An exposed strand flanked by loops poses an awkward problem for a binder. Its backbone offers hydrogen bonds, but its side chains mix long, charged groups that are well solvated in water with alanines and prolines that offer only small nonpolar surfaces. Such a site occurs on a GGDEF domain-containing protein from unclassified Betaproteobacteria, and the binder here is a nanobody (VHH) of 126 residues. All structures and binding effects described are computed predictions, and none is an experimental measurement.

The target sequence, which may be one domain of the protein, is: MIEIELAEIEDRIPTYPPQAQTDIRWLVREVRKLSNLGSRHPQPPASAIYDPLTGLLSGGAYGVRFAMARARAGRNKKMFAVMSIDLPLAANVAAGALSEQEAEETLKQIAARITGCVRETDTVARIDYEKFAVILEDLAMPENAERVKQKIQAALAEPVKLGDRAARAESSISLQFYQTSRPAGSQLH

The starting nanobody is: QVQLVESGGGLVQAGGSLRLSCAASGRSISTYAMGWFRQAQGKEREFVATIGRTGGGTYYTNSVKGRFTISRDDATNTVYLQMNSLKPEDTAIYYCAAEKGGGFSPVDDPKDYAYWGQGTQVTVSS

Predicted complex (target, then binder):
Amino acid sequence: MIEIELAEIEDRIPTYPPQAQTDIRWLVREVRKLSNLGSRHPQPPASAIYDPLTGLLSGGAYGVRFAMARARAGRNKKMFAVMSIDLPLAANVAAGALSEQEAEETLKQIAARITGCVRETDTVARIDYEKFAVILEDLAMPENAERVKQKIQAALAEPVKLGDRAARAESSISLQFYQTSRPAGSQLH
Amino acid sequence: QVQLVESGGGLVQAGGSLRLSCAASGRSISTYAMGWFRQAQGKEREFVATIGRTGGGTYYTNSVKGRFTISRDDATNTVYLQMNSLKPEDTAIYYCAAEKGGGFSPVDDPKDYAYWGQGTQVTVSS
């Protein structure tokens, strides 16, 4: 999977200014080196790529997926969006309104609901204790991302089942749109 | 400050239907998740149904699921409880309530509701 995306990036390199070509080739080699280390040496723990609680991508792996989405958007001349989803769990654990076990169960249910609202090829990550990120690619119009946001809002509005009780976890959802990406060496022309 | 007033209660035969209304004043309910509770004579107040701020996020106690429907109309600042296929066990004072908010709120715990109506009596005869 990652090698296919790297190969696509490499195929586009001649379309950039020469200085950007050099930088992109270096970045592709560094990503490929890290990928090859995982396949030829003791594998990094699954938790370095995936969040062990939810099975979603970790914050570090999210950063790589964001860079790839930006590169694809430049190639396809399409916008992409990042959705940030925040929950008020830490404060409620600290206040005693929610146990740590209940907070973990909430995170698992929220992760599953977000995943159910997007395509399998969309990126869903848990990037901080109570923060999730979604990358929505190949957007023709901002309204497409707003519809996904509304679908996620509706799914997260359902109460979370926590053993013998149910609770409402209010979420804060925001969108950031990206229309173009430029290599570092070409952005100032 | 939200003030809640229930109406639509009364006497109905088993198998019948009633629609309760909860009219809010003072503030818009658009920022509150809303709930219905009931209290039968000699019993503790129990959760019936809840609805989220946007009209989604509904949840029902098992004994009313499939028979009762909660809804809201933020333009008229009103919450409704449609009660169908009523049973004598549904006899109670019904209360409308607004959640405190603040992120995480157990839906079935009365302590997480900040504003309460005075209640409306529903009596289901056999």

Numbering runs sequentially along each chain and follows no antibody scheme. In the starting model, the binder's CDR3 pairs with the target backbone: G103 with target E170, S105 with target R168, and V107 with target A166. Each trial mutates the working design, the best so far, and is judged against it.

In the first trial, F104S is predicted to be strongly deleterious. The CDR3 phenylalanine lies against target N92, L98, L162, A167 and A169, a mostly nonpolar patch. With serine there, no reliable binding pose emerges, probably because a small hydroxyl side chain cannot replace the surface that the ring buries.

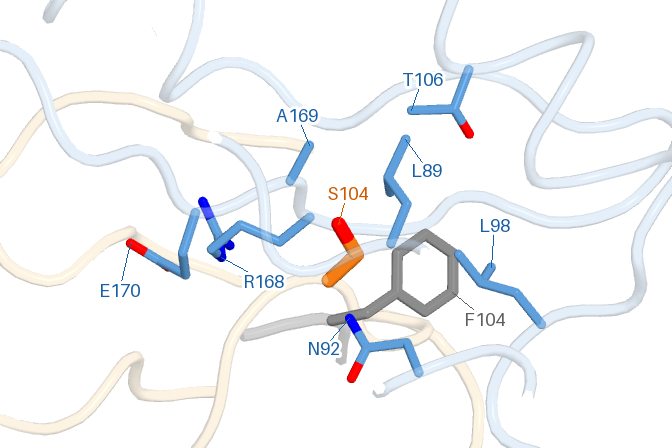
F104S is shown near target N92, L98 and A169, with the old side chain gray, the new one orange and target residues blue. Only one of the repeated predictions is pictured each time, with dashes for its possible hydrogen bonds; only those that persist from model to model count as bonds in the text.

G52Y, in CDR2, is predicted to be strongly deleterious too. The glycine only grazes target R168, yet the tyrosine variant cannot be placed with confidence. A residue with little contact need not have free space beside it, and the ring may simply not fit.

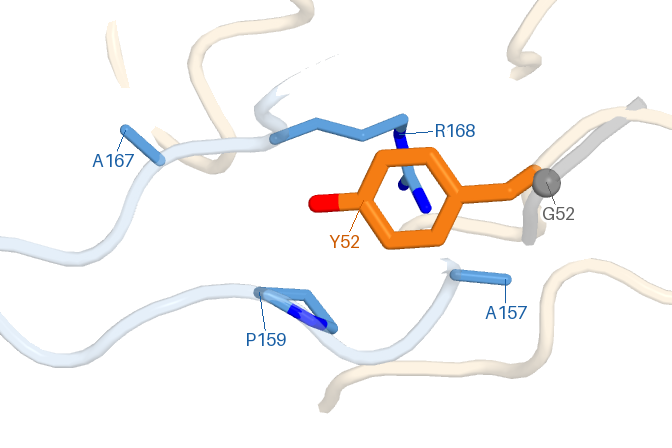
The G52Y variant is laid onto the earlier design's pose, beside target A157, P159, A167 and R168.

The CDR3 mutation P106I is predicted to be strongly beneficial. Proline makes only glancing contact with target R165, A166 and A167, whereas isoleucine packs against R165 and A167. Binder D108 also gains contact with target R165, although binder F104 and V107 lose target L162 and A167, respectively. The branched side chain plausibly covers the alanine and the arginine's aliphatic stem better, and removing proline may let the loop adjust. P106I enters the working design.

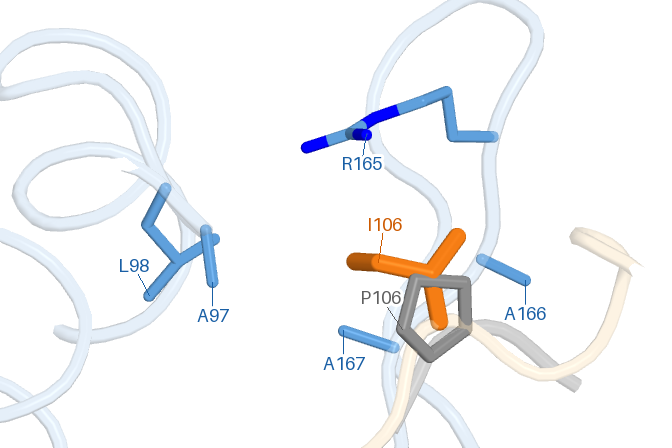
P106I is shown with target R165, A166 and A167.

G57P is predicted to be deleterious. This CDR2 glycine makes a backbone hydrogen bond to target R168, while proline instead rests on target A157 and E158. Its restricted backbone may reshape the loop at a cost that the new packing does not repay.

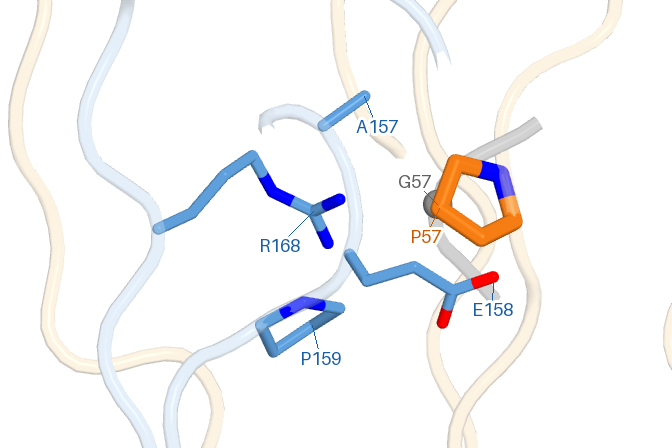
G57P is shown with target A157, E158, P159 and R168.

Together, A33V, Y59I and I106Y are predicted to be deleterious. In CDR1, V33 retains the contact with target R168. In CDR2, I59 keeps target A166 but exchanges P159 for K161. Y106 preserves the isoleucine's packing partners and adds a hydrogen bond to target E102. Despite further gains at binder T54, target R168 loses its hydrogen bonds to binder T50 and G57 and its packing with V107, and now lies near the like charge of binder R53. This disturbance may explain the result, but no single mutation can be blamed.

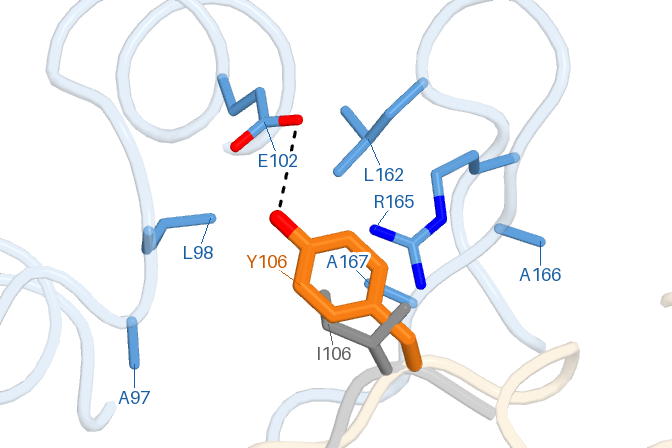
I106Y is shown with target E102, R165 and A167.

The combination of T58Y, E99Q and S105W is predicted to be strongly deleterious. Beforehand, binder T58 only brushes target E158 and P159, while E99 forms a salt bridge with target R168 and S105 pairs with its backbone. The variant has no well-defined pose, so the effects of lost charge and added bulk cannot be separated.

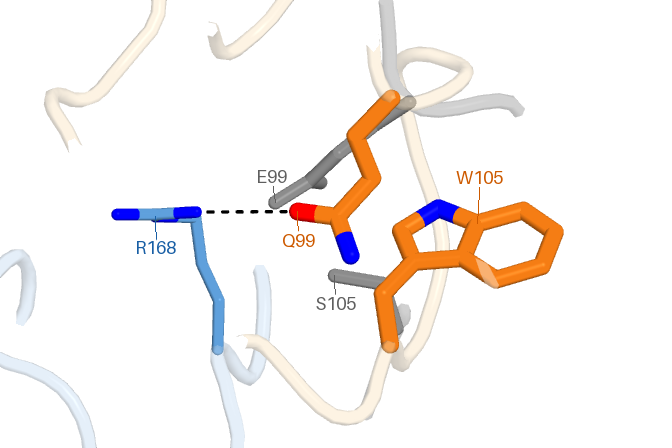
S105W and E99Q are shown with target R168.

A trial of G57S, G103L and S105T is predicted to be strongly deleterious. Binder L103 and T105 keep the backbone pairing, and the leucine adds packing on target P88 and E170. S57, however, bonds to the backbone of target A157, where glycine bonded to R168, and that arginine also loses binder A33 and T50. Loosening around target R168 is a plausible cause.

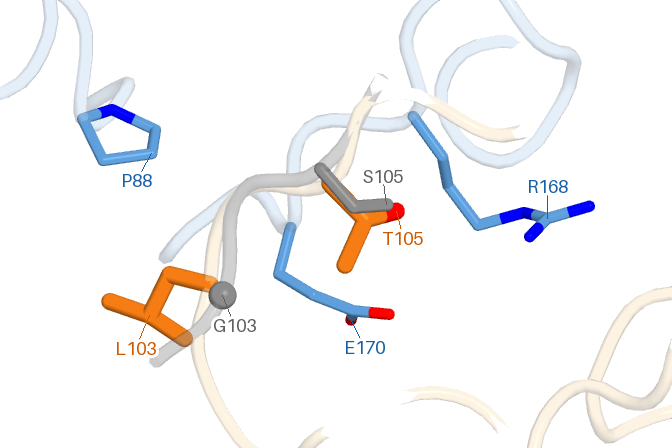
G103L and S105T are shown with target P88, R168 and E170.

On its own, E99Y in CDR3 is predicted to be strongly deleterious. Tyrosine gives up the salt bridge to target R168 and finds no lasting partner. Binder A33 loses target R168 and binder D108 loses target R165, although binder R53 gains packing on target E170. From this trial alone, either the missing charge or the bulky ring could be responsible.

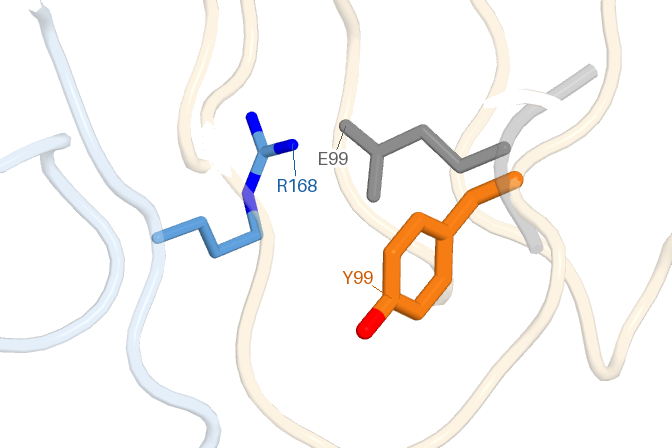
E99Y is shown with target R168.

E99R, S105T and D108L are jointly predicted to be strongly deleterious. The original residues supply the salt bridge and backbone pairing with target R168 and packing on target R165, and the variant yields no dependable complex. Repulsion between the new arginine and target R168 is chemically reasonable, but the trial does not isolate it.

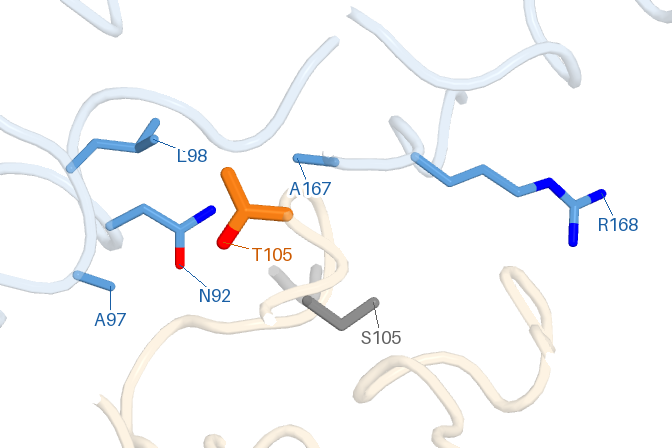
S105T is shown with target N92, A97, L98, A167 and R168.

Combining G57W, Y59R and D108F is likewise predicted to be strongly deleterious. Large rings replace the glycine that bonds to target R168 and the aspartate beside target R165, while a cation replaces the tyrosine covering target P159 and A166. No convincing pose remains to show which change is at fault.

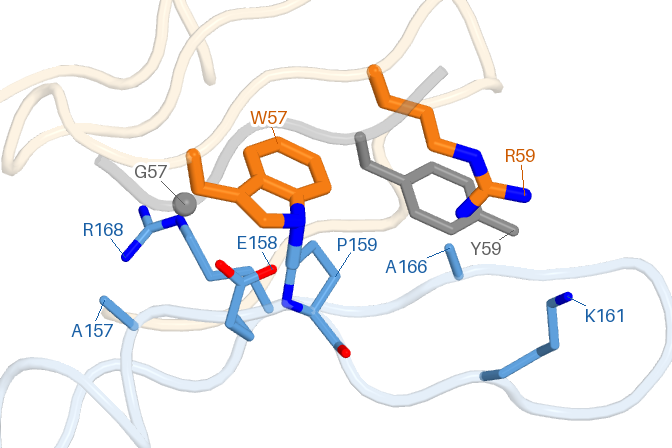
G57W and Y59R are shown with target A157, P159, K161, A166 and R168.

E99D is predicted to be neutral. Aspartate keeps the charge but is one methylene shorter, and it makes no persistent target contact, while binder R53 gains packing on target E170. The salt bridge to target R168 therefore appears dispensable, and its loss alone is unlikely to explain E99Y. Modest size or nearby negative charge may matter more. The working design retains E99.

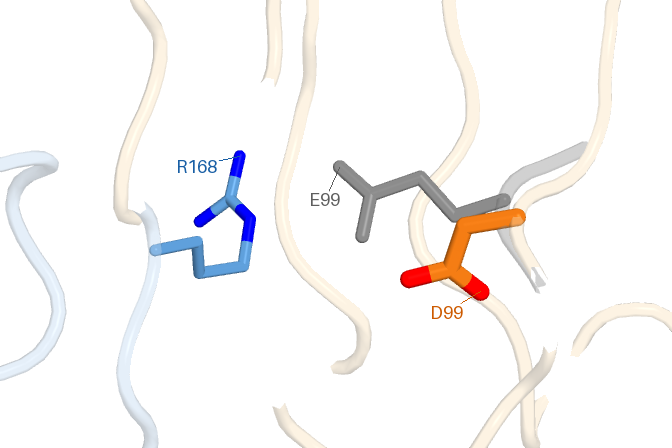
E99D is shown with target R168.

The set T50Q, G103S and I106L is predicted to be strongly deleterious. In CDR2, Q50 still hydrogen-bonds to target R168, and in CDR3, S103 keeps its backbone bond while touching target P88. L106 holds target R165 but loses A167, which binder V107 picks up. Target R168 loses its salt bridge and its packing with binder A33 and V107. The cost may come from these losses together.

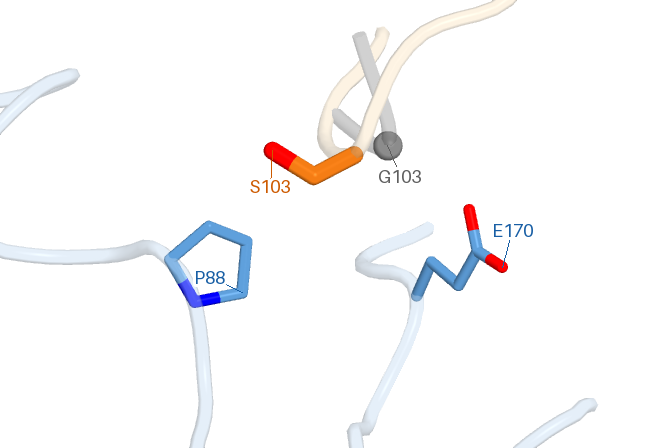
G103S is shown with target P88 and E170.

Tested alone, G103L is predicted to be beneficial. The backbone bond to target E170 survives, and the new side chain lies on target P88 and E170, apparently outweighing the lost contact between binder A33 and target R168. The earlier setback involving G103L thus points to its companion mutations, or to their combination with it. G103L joins P106I in the working design.

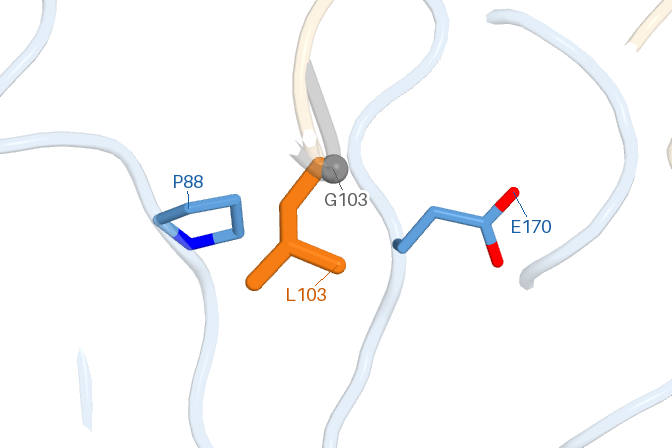
G103L is shown with target P88 and E170.

R53L, S105D and I106P together are predicted to be strongly deleterious. They remove the CDR2 arginine that forms a salt bridge with target E170, put a carboxylate on the residue paired with target R168, and undo the favorable isoleucine. The model finds no secure pose. The return to proline probably contributes, though its share is unknown.

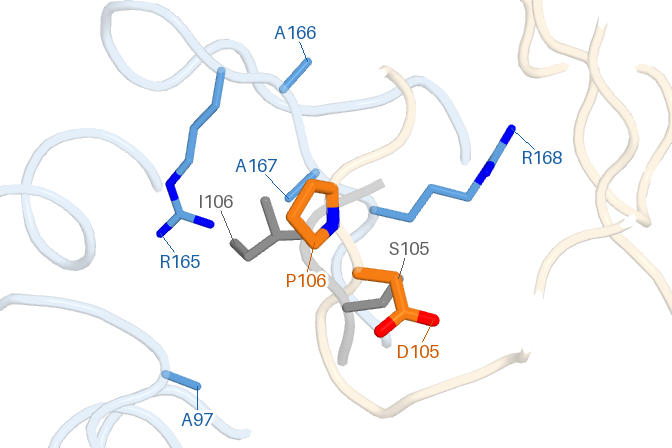
I106P and S105D are shown with target R165, A166, A167 and R168.

As a group, T50W, S105T and D108N are predicted to be beneficial. W50 trades threonine's hydrogen bond to target R168 for packing on target P159 and R168, both natural partners for an aromatic face. T105 keeps the backbone pairing and adds a hydrogen bond to the same arginine. N108, like the aspartate before it, touches target R165 and bonds to the backbone of target A166, but it also reaches the backbone of target D164. Meanwhile target R168 exchanges a backbone hydrogen bond from binder G57 for one from G102, and lies near the like charge of binder R53. Here its lost partners are replaced, which may explain the gain. Credit belongs to the group, and all three mutations are carried forward.

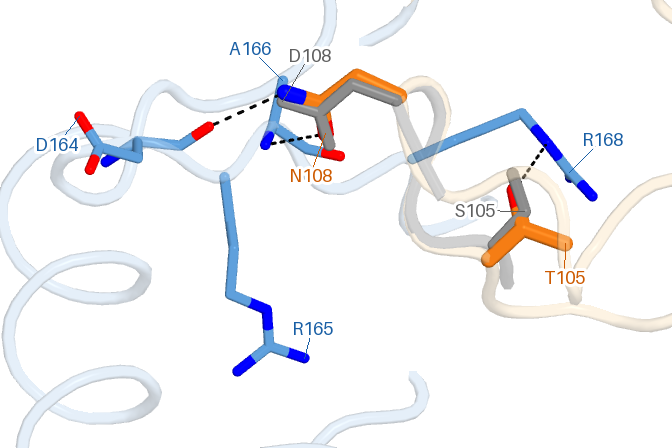
D108N and S105T are shown with target D164, R165, A166 and R168, with the old binder laid onto the new pose.

G57D with Y59K and L103Y is predicted to be strongly deleterious. In the working design, G57 now only skims target A157 and E158, Y59 covers target P159 and A166, and L103 meets target R25, P88 and E170. The variant has no trustworthy pose. An acid near target E158, lost aromatic packing and crowding at binder position 103 are all possible causes.

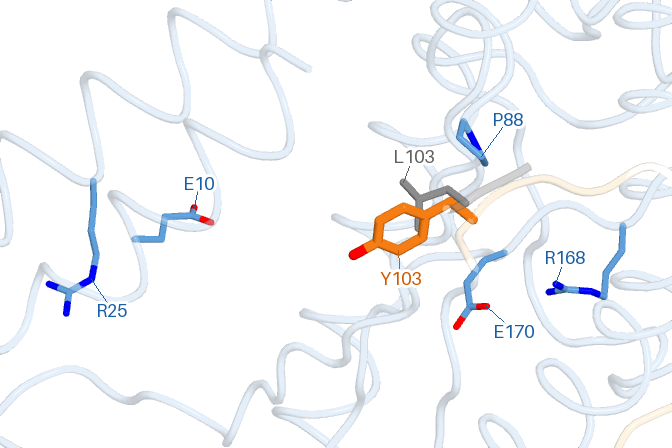
L103Y is shown with target R25, P88 and E170.

The best design overall carries T50W, G103L, S105T, P106I and D108N, which together are predicted to be strongly beneficial relative to the start, and its interface is modelled with confidence.

Its sequence is: QVQLVESGGGLVQAGGSLRLSCAASGRSISTYAMGWFRQAQGKEREFVAWIGRTGGGTYYTNSVKGRFTISRDDATNTVYLQMNSLKPEDTAIYYCAAEKGGLFTIVNDPKDYAYWGQGTQVTVSS

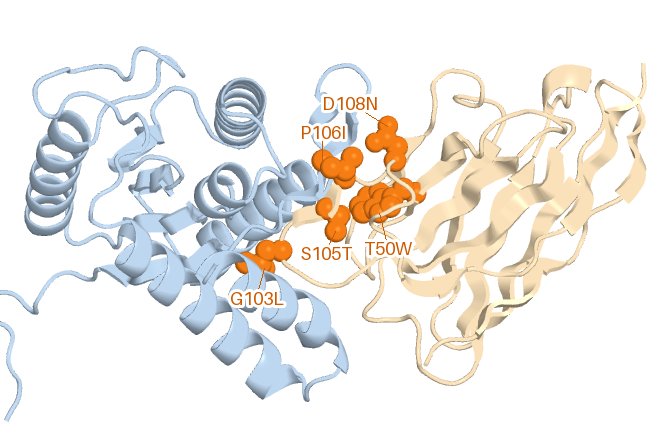
The whole final complex is shown with the target pale blue, the binder pale orange and the side chains that differ from the start as orange spheres.

Against this target, the predictions favor a CDR3 that pairs with the backbone of target A166, R168 and E170 while covering the neighboring surface with nonpolar side chains: leucine at binder position 103, phenylalanine at 104, isoleucine at 106 and valine at 107. They favor a well-surrounded target R168, with binder W50 and T105, supported only as a set with N108, and an acidic residue at 99, where glutamate and aspartate fare alike. Binder R53 opposite target E170 and binder Y59 over target P159 are retained, though neither is tested alone. The predictions disfavor serine at binder position 104, bulky rings at 52 or 99, and changes that strip target R168 of several partners without replacing them. Glycine is also the safer choice at binder position 57, since every variant replacing it fares worse, although only proline is tried in isolation.